Researcher: The target is the archaeal DNA mismatch endonuclease Vsr, or possibly one domain of it: MDRISPAERSKIMSKIKAKNTKAEIILRKELWKLGIRGYRIHYNIPGKPDIAFVSKKIAIFIDGDFWHGYLWKYKGMIPPRQYWQDKIEKNMLRDQRINTELKNMGWKVIRIWEHEVLNEMATVVNKLLREIQDRSEN

The starting design is a 79-residue minibinder: MDPEEMLASLSDEEKRAIRRLVSENPPENNRDSARRLIERMPDRSAAELSDAVMFYLYRTGNYDPARVRELARLFEELQ

Co-folded model of the target and the binder:
Amino acid sequence: MDRISPAERSKIMSKIKAKNTKAEIILRKELWKLGIRGYRIHYNIPGKPDIAFVSKKIAIFIDGDFWHGYLWKYKGMIPPRQYWQDKIEKNMLRDQRINTELKNMGWKVIRIWEHEVLNEMATVVNKLLREIQDRSEN
Amino acid sequence: MDPEEMLASLSDEEKRAIRRLVSENPPENNRDSARRLIERMPDRSAAELSDAVMFYLYRTGNYDPARVRELARLFEELQ
């Protein structure tokens, strides 16, 4: 039985990342409906945020509930294998490092859970509008 | 295998086998469940069985952490 090579695994993961998530698409559609323009996707700064308002230095990440620890840490869905626990902890540590790096570069970092985009869009939008307004006035 | 890859790889028959975990009242005991799932999903390793059960039940809103952990242990023991 053939093992998936590191190169093949990386290619598979790249194809998955190249697809916009449902949450990314829904949020971007809502921003367009509201007339909010002028952002970049995957702008080349630490973490390559899902949405970046470059002139305002606002970096927005949409975090998957499983991969970034929401289900484990807030809903008690403990992953059944140490492999998943290790991966999620590494992601959470990387998230913290990216947040610190971006803050040190003058960026405001906003992390939004996937379920918030899917189920609580009004709350998400109100927060984003407030943050965009604040950086524009300052 | 990542969650999206695992879920995409499940056949309808494999999904039905997993769904039976939550369709019975009273629930099938965990050892019988593990043996049945190994039999119905013979091409899956113990790790793949564990991941398939976890991700499918989580996706469908039927996740029970204690049961999923016990099934994962049993897949390793029985396979």

What is the site like?

Modeller: The target's helices contribute Tyr70, Leu71, Trp72, Lys75 and Trp84, and its loops contribute Phe66, Trp67, Gly76, Met77, Ile78, Pro79, Pro80 and Arg81. The surface is largely aromatic and nonpolar, with two positive charges. All structures and outcomes here are computed rather than measured, and binding changes reflect how a structure prediction model rates each variant's interface.

Researcher: What does glutamate in place of Pro3, in the binder's first helix, do?

Modeller: The starting design, our template until something improves on it, has no reliable placement on the target, so Pro3 has no assignable contacts. The substitution is predicted to be neutral. Glu3 lies against the target's Trp67 and hydrogen bonds to it, but with no overall benefit it is not kept.

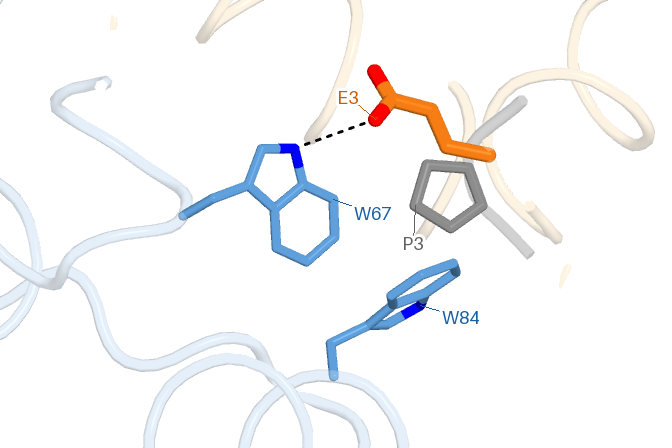
Glutamate in place of Pro3 near target Trp67 and Trp84, with the old side chain gray, the new one orange and target residues blue. Here and below, any dashes link polar atoms that lie close in one sampled model; the description keeps to bonds found in a majority of the models.

Researcher: And lysine in place of Glu28, in a binder loop?

Modeller: Glu28 likewise has no known partner. Reversing its charge leaves predicted binding about the same, and the binder's position stays uncertain.

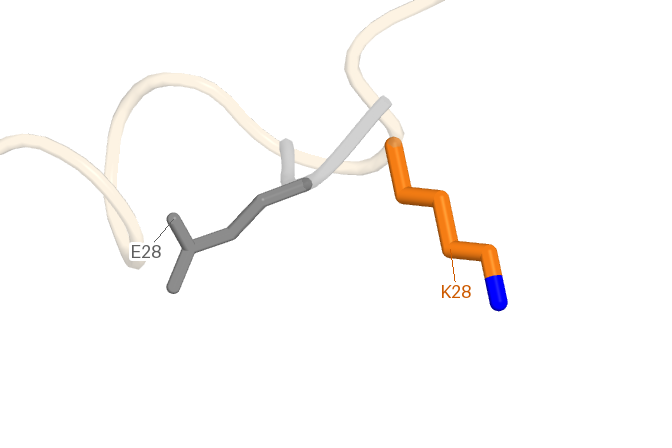
Lysine in place of Glu28, with no target residue close enough to draw.

Researcher: What about asparagine in place of Asp2, just before the first helix?

Modeller: Asp2 has no defined contacts, and the calculation is indifferent to removing its charge. No dependable pose emerges.

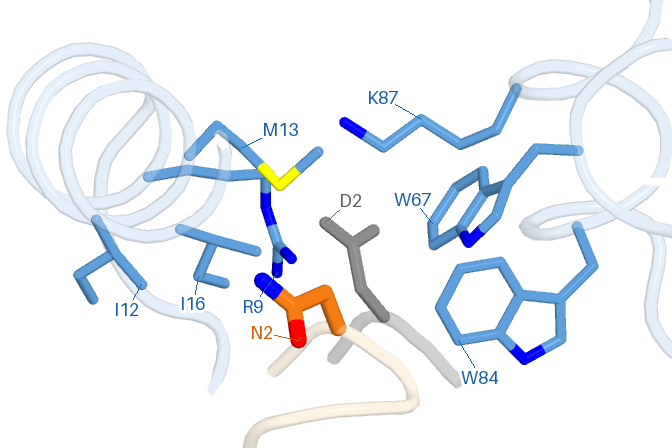
Asparagine in place of Asp2, with target residues including Ile16, Trp67 and Trp84.

Researcher: Suppose a variant has phenylalanine in place of Asp2 and, in helix 4, tyrosine in place of Asp51 and tryptophan in place of Phe55.

Modeller: None of the old residues has an established contact. Together the substitutions are predicted to destabilize the complex. The pose remains unresolved, and no single change can be blamed.

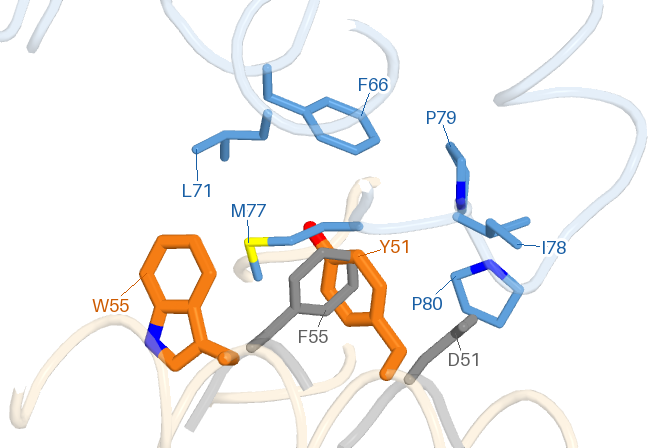
Tyrosine in place of Asp51 and tryptophan in place of Phe55, with target Phe66, Leu71 and Met77 through Pro80.

Researcher: How does methionine in place of the binder's Leu78 fare?

Modeller: Leu78 sits in helix 5, with no identifiable target partner. This exchange of nonpolar side chains is predicted to be neutral, and placement is still unclear.

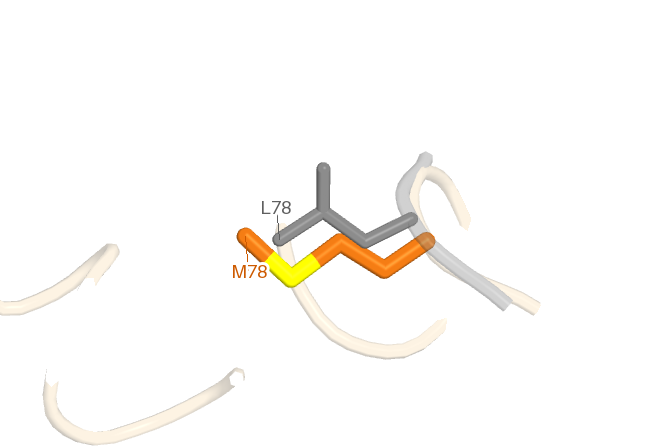
Methionine in place of Leu78, with no target residue in drawing range.

Researcher: And leucine in place of the binder's Met41?

Modeller: Met41 is a loop residue whose contacts are unknown. Predicted binding is essentially unchanged. Leu41 makes no consistent contact with the target, which may be why.

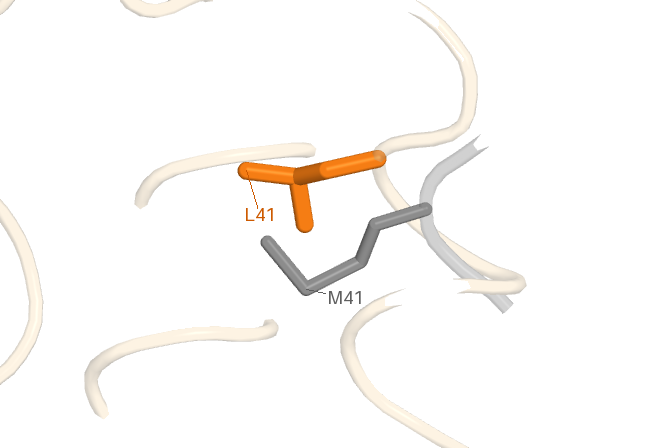
Leucine in place of Met41, with no target residue near enough to show.

Researcher: What does phenylalanine in place of Asp2 do alone?

Modeller: The template is still the starting design, with Asp2 unplaced. The variant is neither favored nor disfavored, and its pose is uncertain. This suggests that the earlier triple variant's loss involves position 51 or 55.

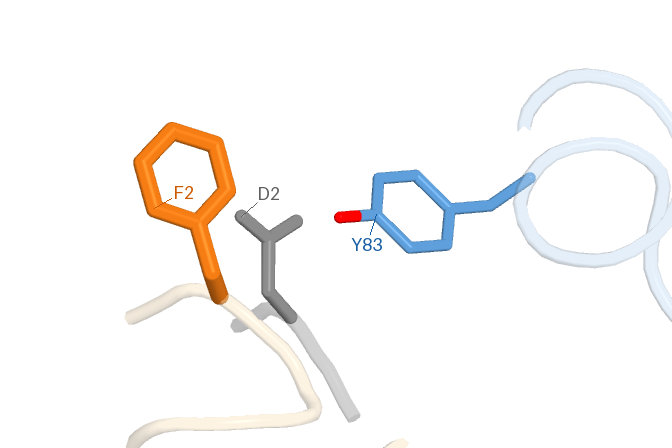
Phenylalanine in place of Asp2, with target Tyr83.

Researcher: And methionine in place of Asp2?

Modeller: Replacing the same unplaced aspartate is again predicted to be neutral. Polar, aromatic and flexible nonpolar replacements all leave the pose unsettled.

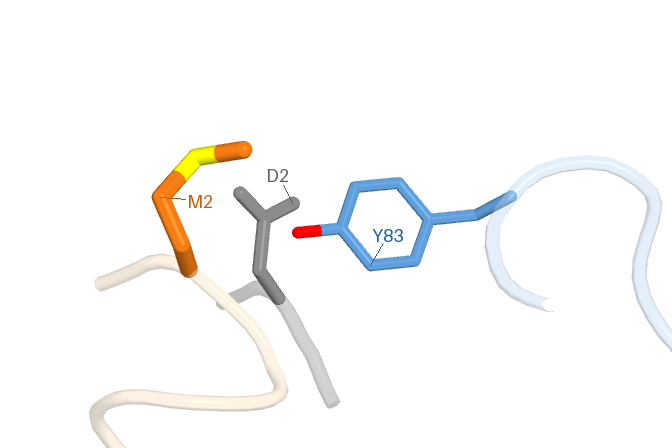
Methionine in place of Asp2, with target Tyr83.

Researcher: What if methionine in place of Asp2 comes with tyrosine in place of Asp51 and valine in place of Tyr58?

Modeller: Like the two aspartates, Tyr58 in helix 4 has no reliable contacts. The combination is predicted to be deleterious, with no trustworthy pose to explain why. Both triple variants contain Tyr51, but neither isolates it.

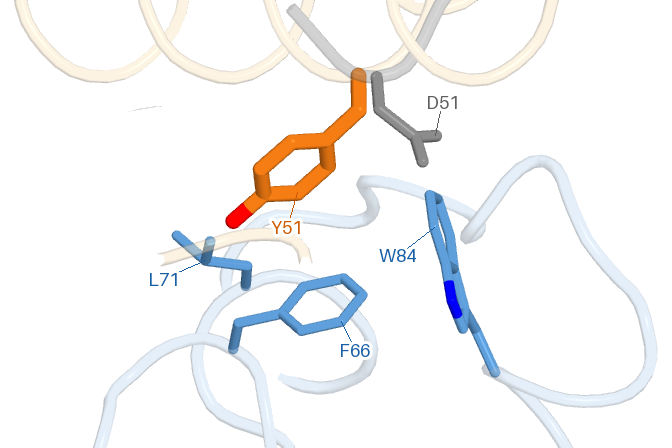
Tyrosine in place of Asp51, with target Phe66, Leu71 and Trp84.

Researcher: How about tryptophan in place of Pro3?

Modeller: Pro3 still has no defined partner in the template. Predicted binding is weaker with tryptophan. Since glutamate is tolerated here, bulk may be the problem, though the pose is too uncertain to tell.

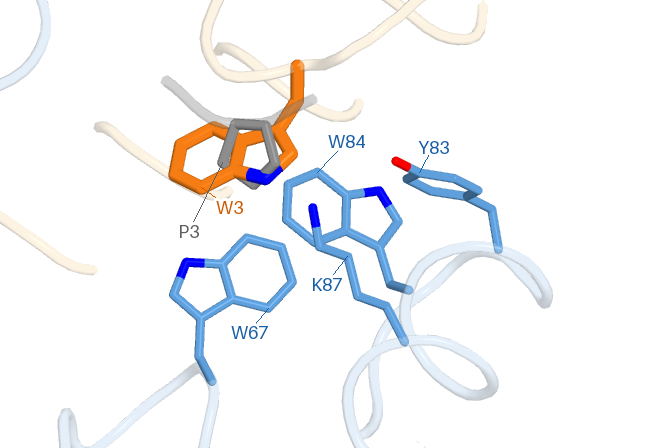
Tryptophan in place of Pro3, with target Trp67, Tyr83, Trp84 and Lys87.

Researcher: What happens with tyrosine in place of Met54, alanine in place of Tyr58 and alanine in place of Pro65?

Modeller: The first two sit in the binder's helix 4 and the third in helix 5, all without assignable contacts. This variant is predicted to stabilize the complex greatly and becomes the template. Tyr54 nestles against the target's Phe66, Met77, Ile78, Pro79 and Pro80, and hydrogen bonds to the Met77 backbone. Ala58 rests on target Leu71, and Ala65 on Met77. Tyrosine plausibly suits a loop offering nonpolar side chains and an accessible backbone, while the alanines may allow a close approach. This variant alone cannot divide the credit.

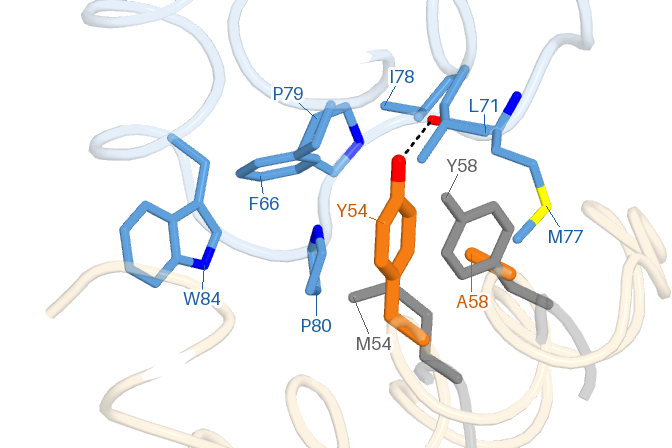
Tyrosine in place of Met54 and alanine in place of Tyr58, with target Phe66, Leu71, Met77 through Pro80, and Trp84.

Researcher: On that template, what does methionine in place of Gly61 do?

Modeller: Gly61 lies in a binder loop and has no persistent target contact. The substitution is disfavored by the calculation, so glycine stays. Met61 only grazes target Lys75, and the binder shifts. Its Glu4, Ala47 and Phe55 gain packing against target Lys19, Arg81 and Trp84 respectively, but its Tyr63 loses Lys75 and its Ala65 loses Met77. Glycine may permit a loop shape that keeps those two neighbors seated.

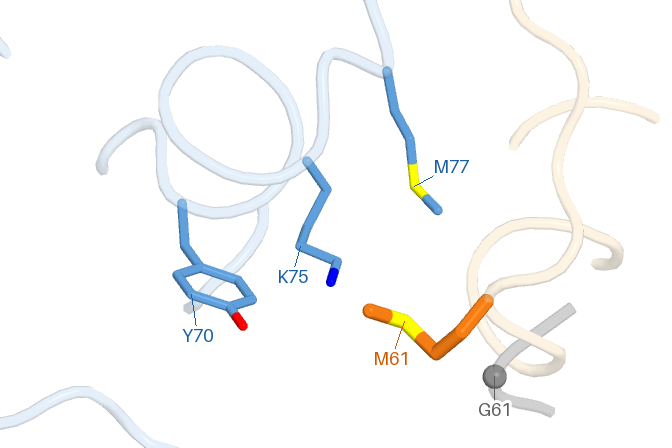
Methionine in place of Gly61, with target Tyr70, Lys75 and Met77.

Researcher: And leucine in place of Ala47, in helix 4?

Modeller: Ala47 just brushes the target's Arg81. Leucine is predicted to strengthen binding and is carried forward. Leu47 packs against Arg81, and the binder's Phe55 gains contact with target Trp84. The longer side chain probably reaches the nonpolar stem of the arginine better than a methyl group can.

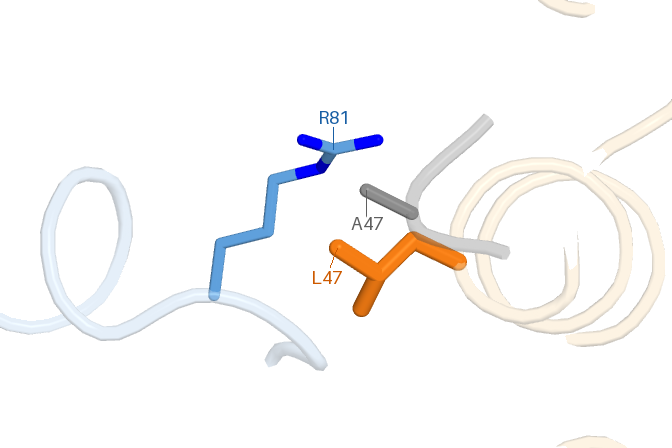
Leucine in place of Ala47, with target Arg81.

Researcher: What about aspartate in place of Glu5, in helix 1?

Modeller: Glu5 makes marginal contact with target Ile16. The substitution is predicted to be beneficial and joins the template. Asp5 keeps the charge on a shorter side chain and has no lasting contact with the target, so the contacts do not explain the gain.

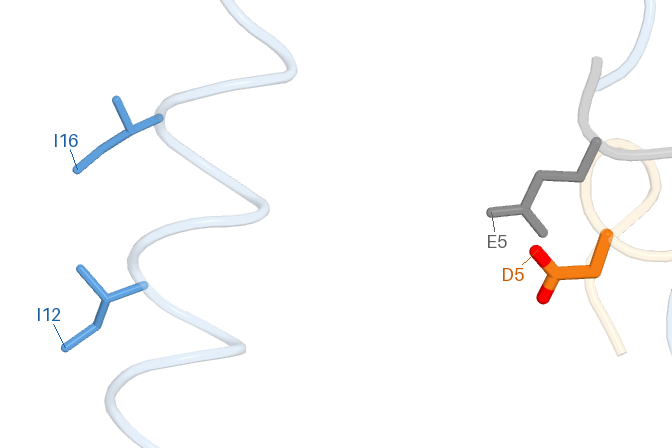
Aspartate in place of Glu5, with target Ile12 and Ile16.

Researcher: What does methionine in place of Tyr54, restoring the original residue, do?

Modeller: In this template, Tyr54 touches target Phe66, Leu71 and Met77 through Pro80, and hydrogen bonds to the Met77 backbone. Predicted binding is far weaker with methionine, so tyrosine stays. The binder adopts a different pose, with Met54 against target Phe66, Trp67, Pro80 and Trp84. This isolates Tyr54 as important, probably because its ring and hydroxyl together anchor the binder to the target loop.

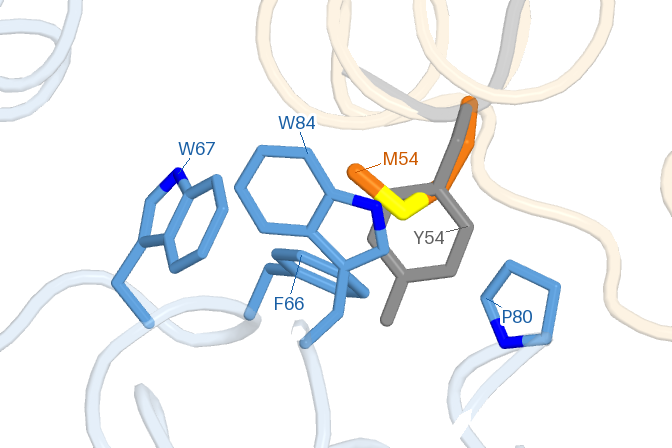
Methionine in place of Tyr54, with target Phe66, Trp67, Pro80 and Trp84.

Researcher: And methionine in place of Ala58?

Modeller: Ala58, one helical turn from Tyr54, rests on target Leu71. The substitution is strongly disfavored by the calculation and is dropped. Met58 still touches Leu71, but Tyr54 no longer does, suggesting that the larger side chain crowds the anchor. That fits the lack of a settled pose with tyrosine or valine at 58, although those designs also lack Tyr54.

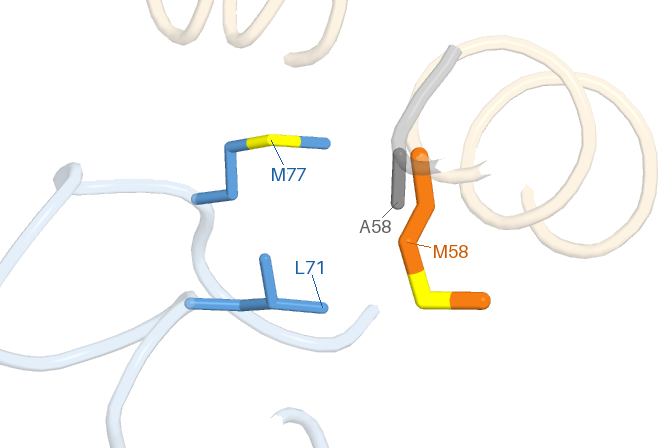
Methionine in place of Ala58, with target Leu71 and Met77.

Researcher: Which design comes out best overall?

Modeller: The one carrying Asp5, Leu47, Tyr54, Ala58 and Ala65. Its interface is confidently modelled, and its predicted binding is far stronger than the starting design's: MDPEDMLASLSDEEKRAIRRLVSENPPENNRDSARRLIERMPDRSALELSDAVYFYLARTGNYDAARVRELARLFEELQ

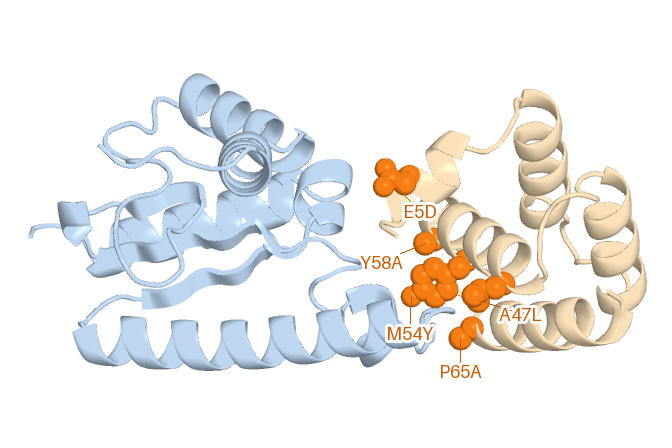
The whole final complex, with the target pale blue, the binder pale orange and side chains that differ from the start as orange spheres.

Researcher: So what does this target want from a binder?

Modeller: The predictions favor an interface built on the binder's helix 4: tyrosine at 54 to pack into the target's Met77 to Pro80 loop and bond to its backbone, a small residue at 58 against Leu71, and a larger nonpolar one such as leucine at 47 against Pro80 and Arg81. On the same helix, Ser50 meets target Pro80, Asp51 forms a salt bridge with Arg81 and touches Trp84, and Phe55 lies against Phe66 and Trp84.

On one flank, the binder's Tyr63 contacts target Tyr70, Leu71, Lys75 and Met77, while its Ala65 sits on Gly76 and Met77. On the other, its Pro3 packs against target Phe66, Trp67 and Trp84, and its Met1 backbone hydrogen bonds to Trp84. These supporting residues are not individually tested in this pose, and Asp5 is favored for no evident reason.

The predictions argue against methionine at binder positions 54, 58 or 61. More tentatively, since those variants lack a reliable pose, they also disfavor tryptophan at 3 and the combinations that put tyrosine at 51.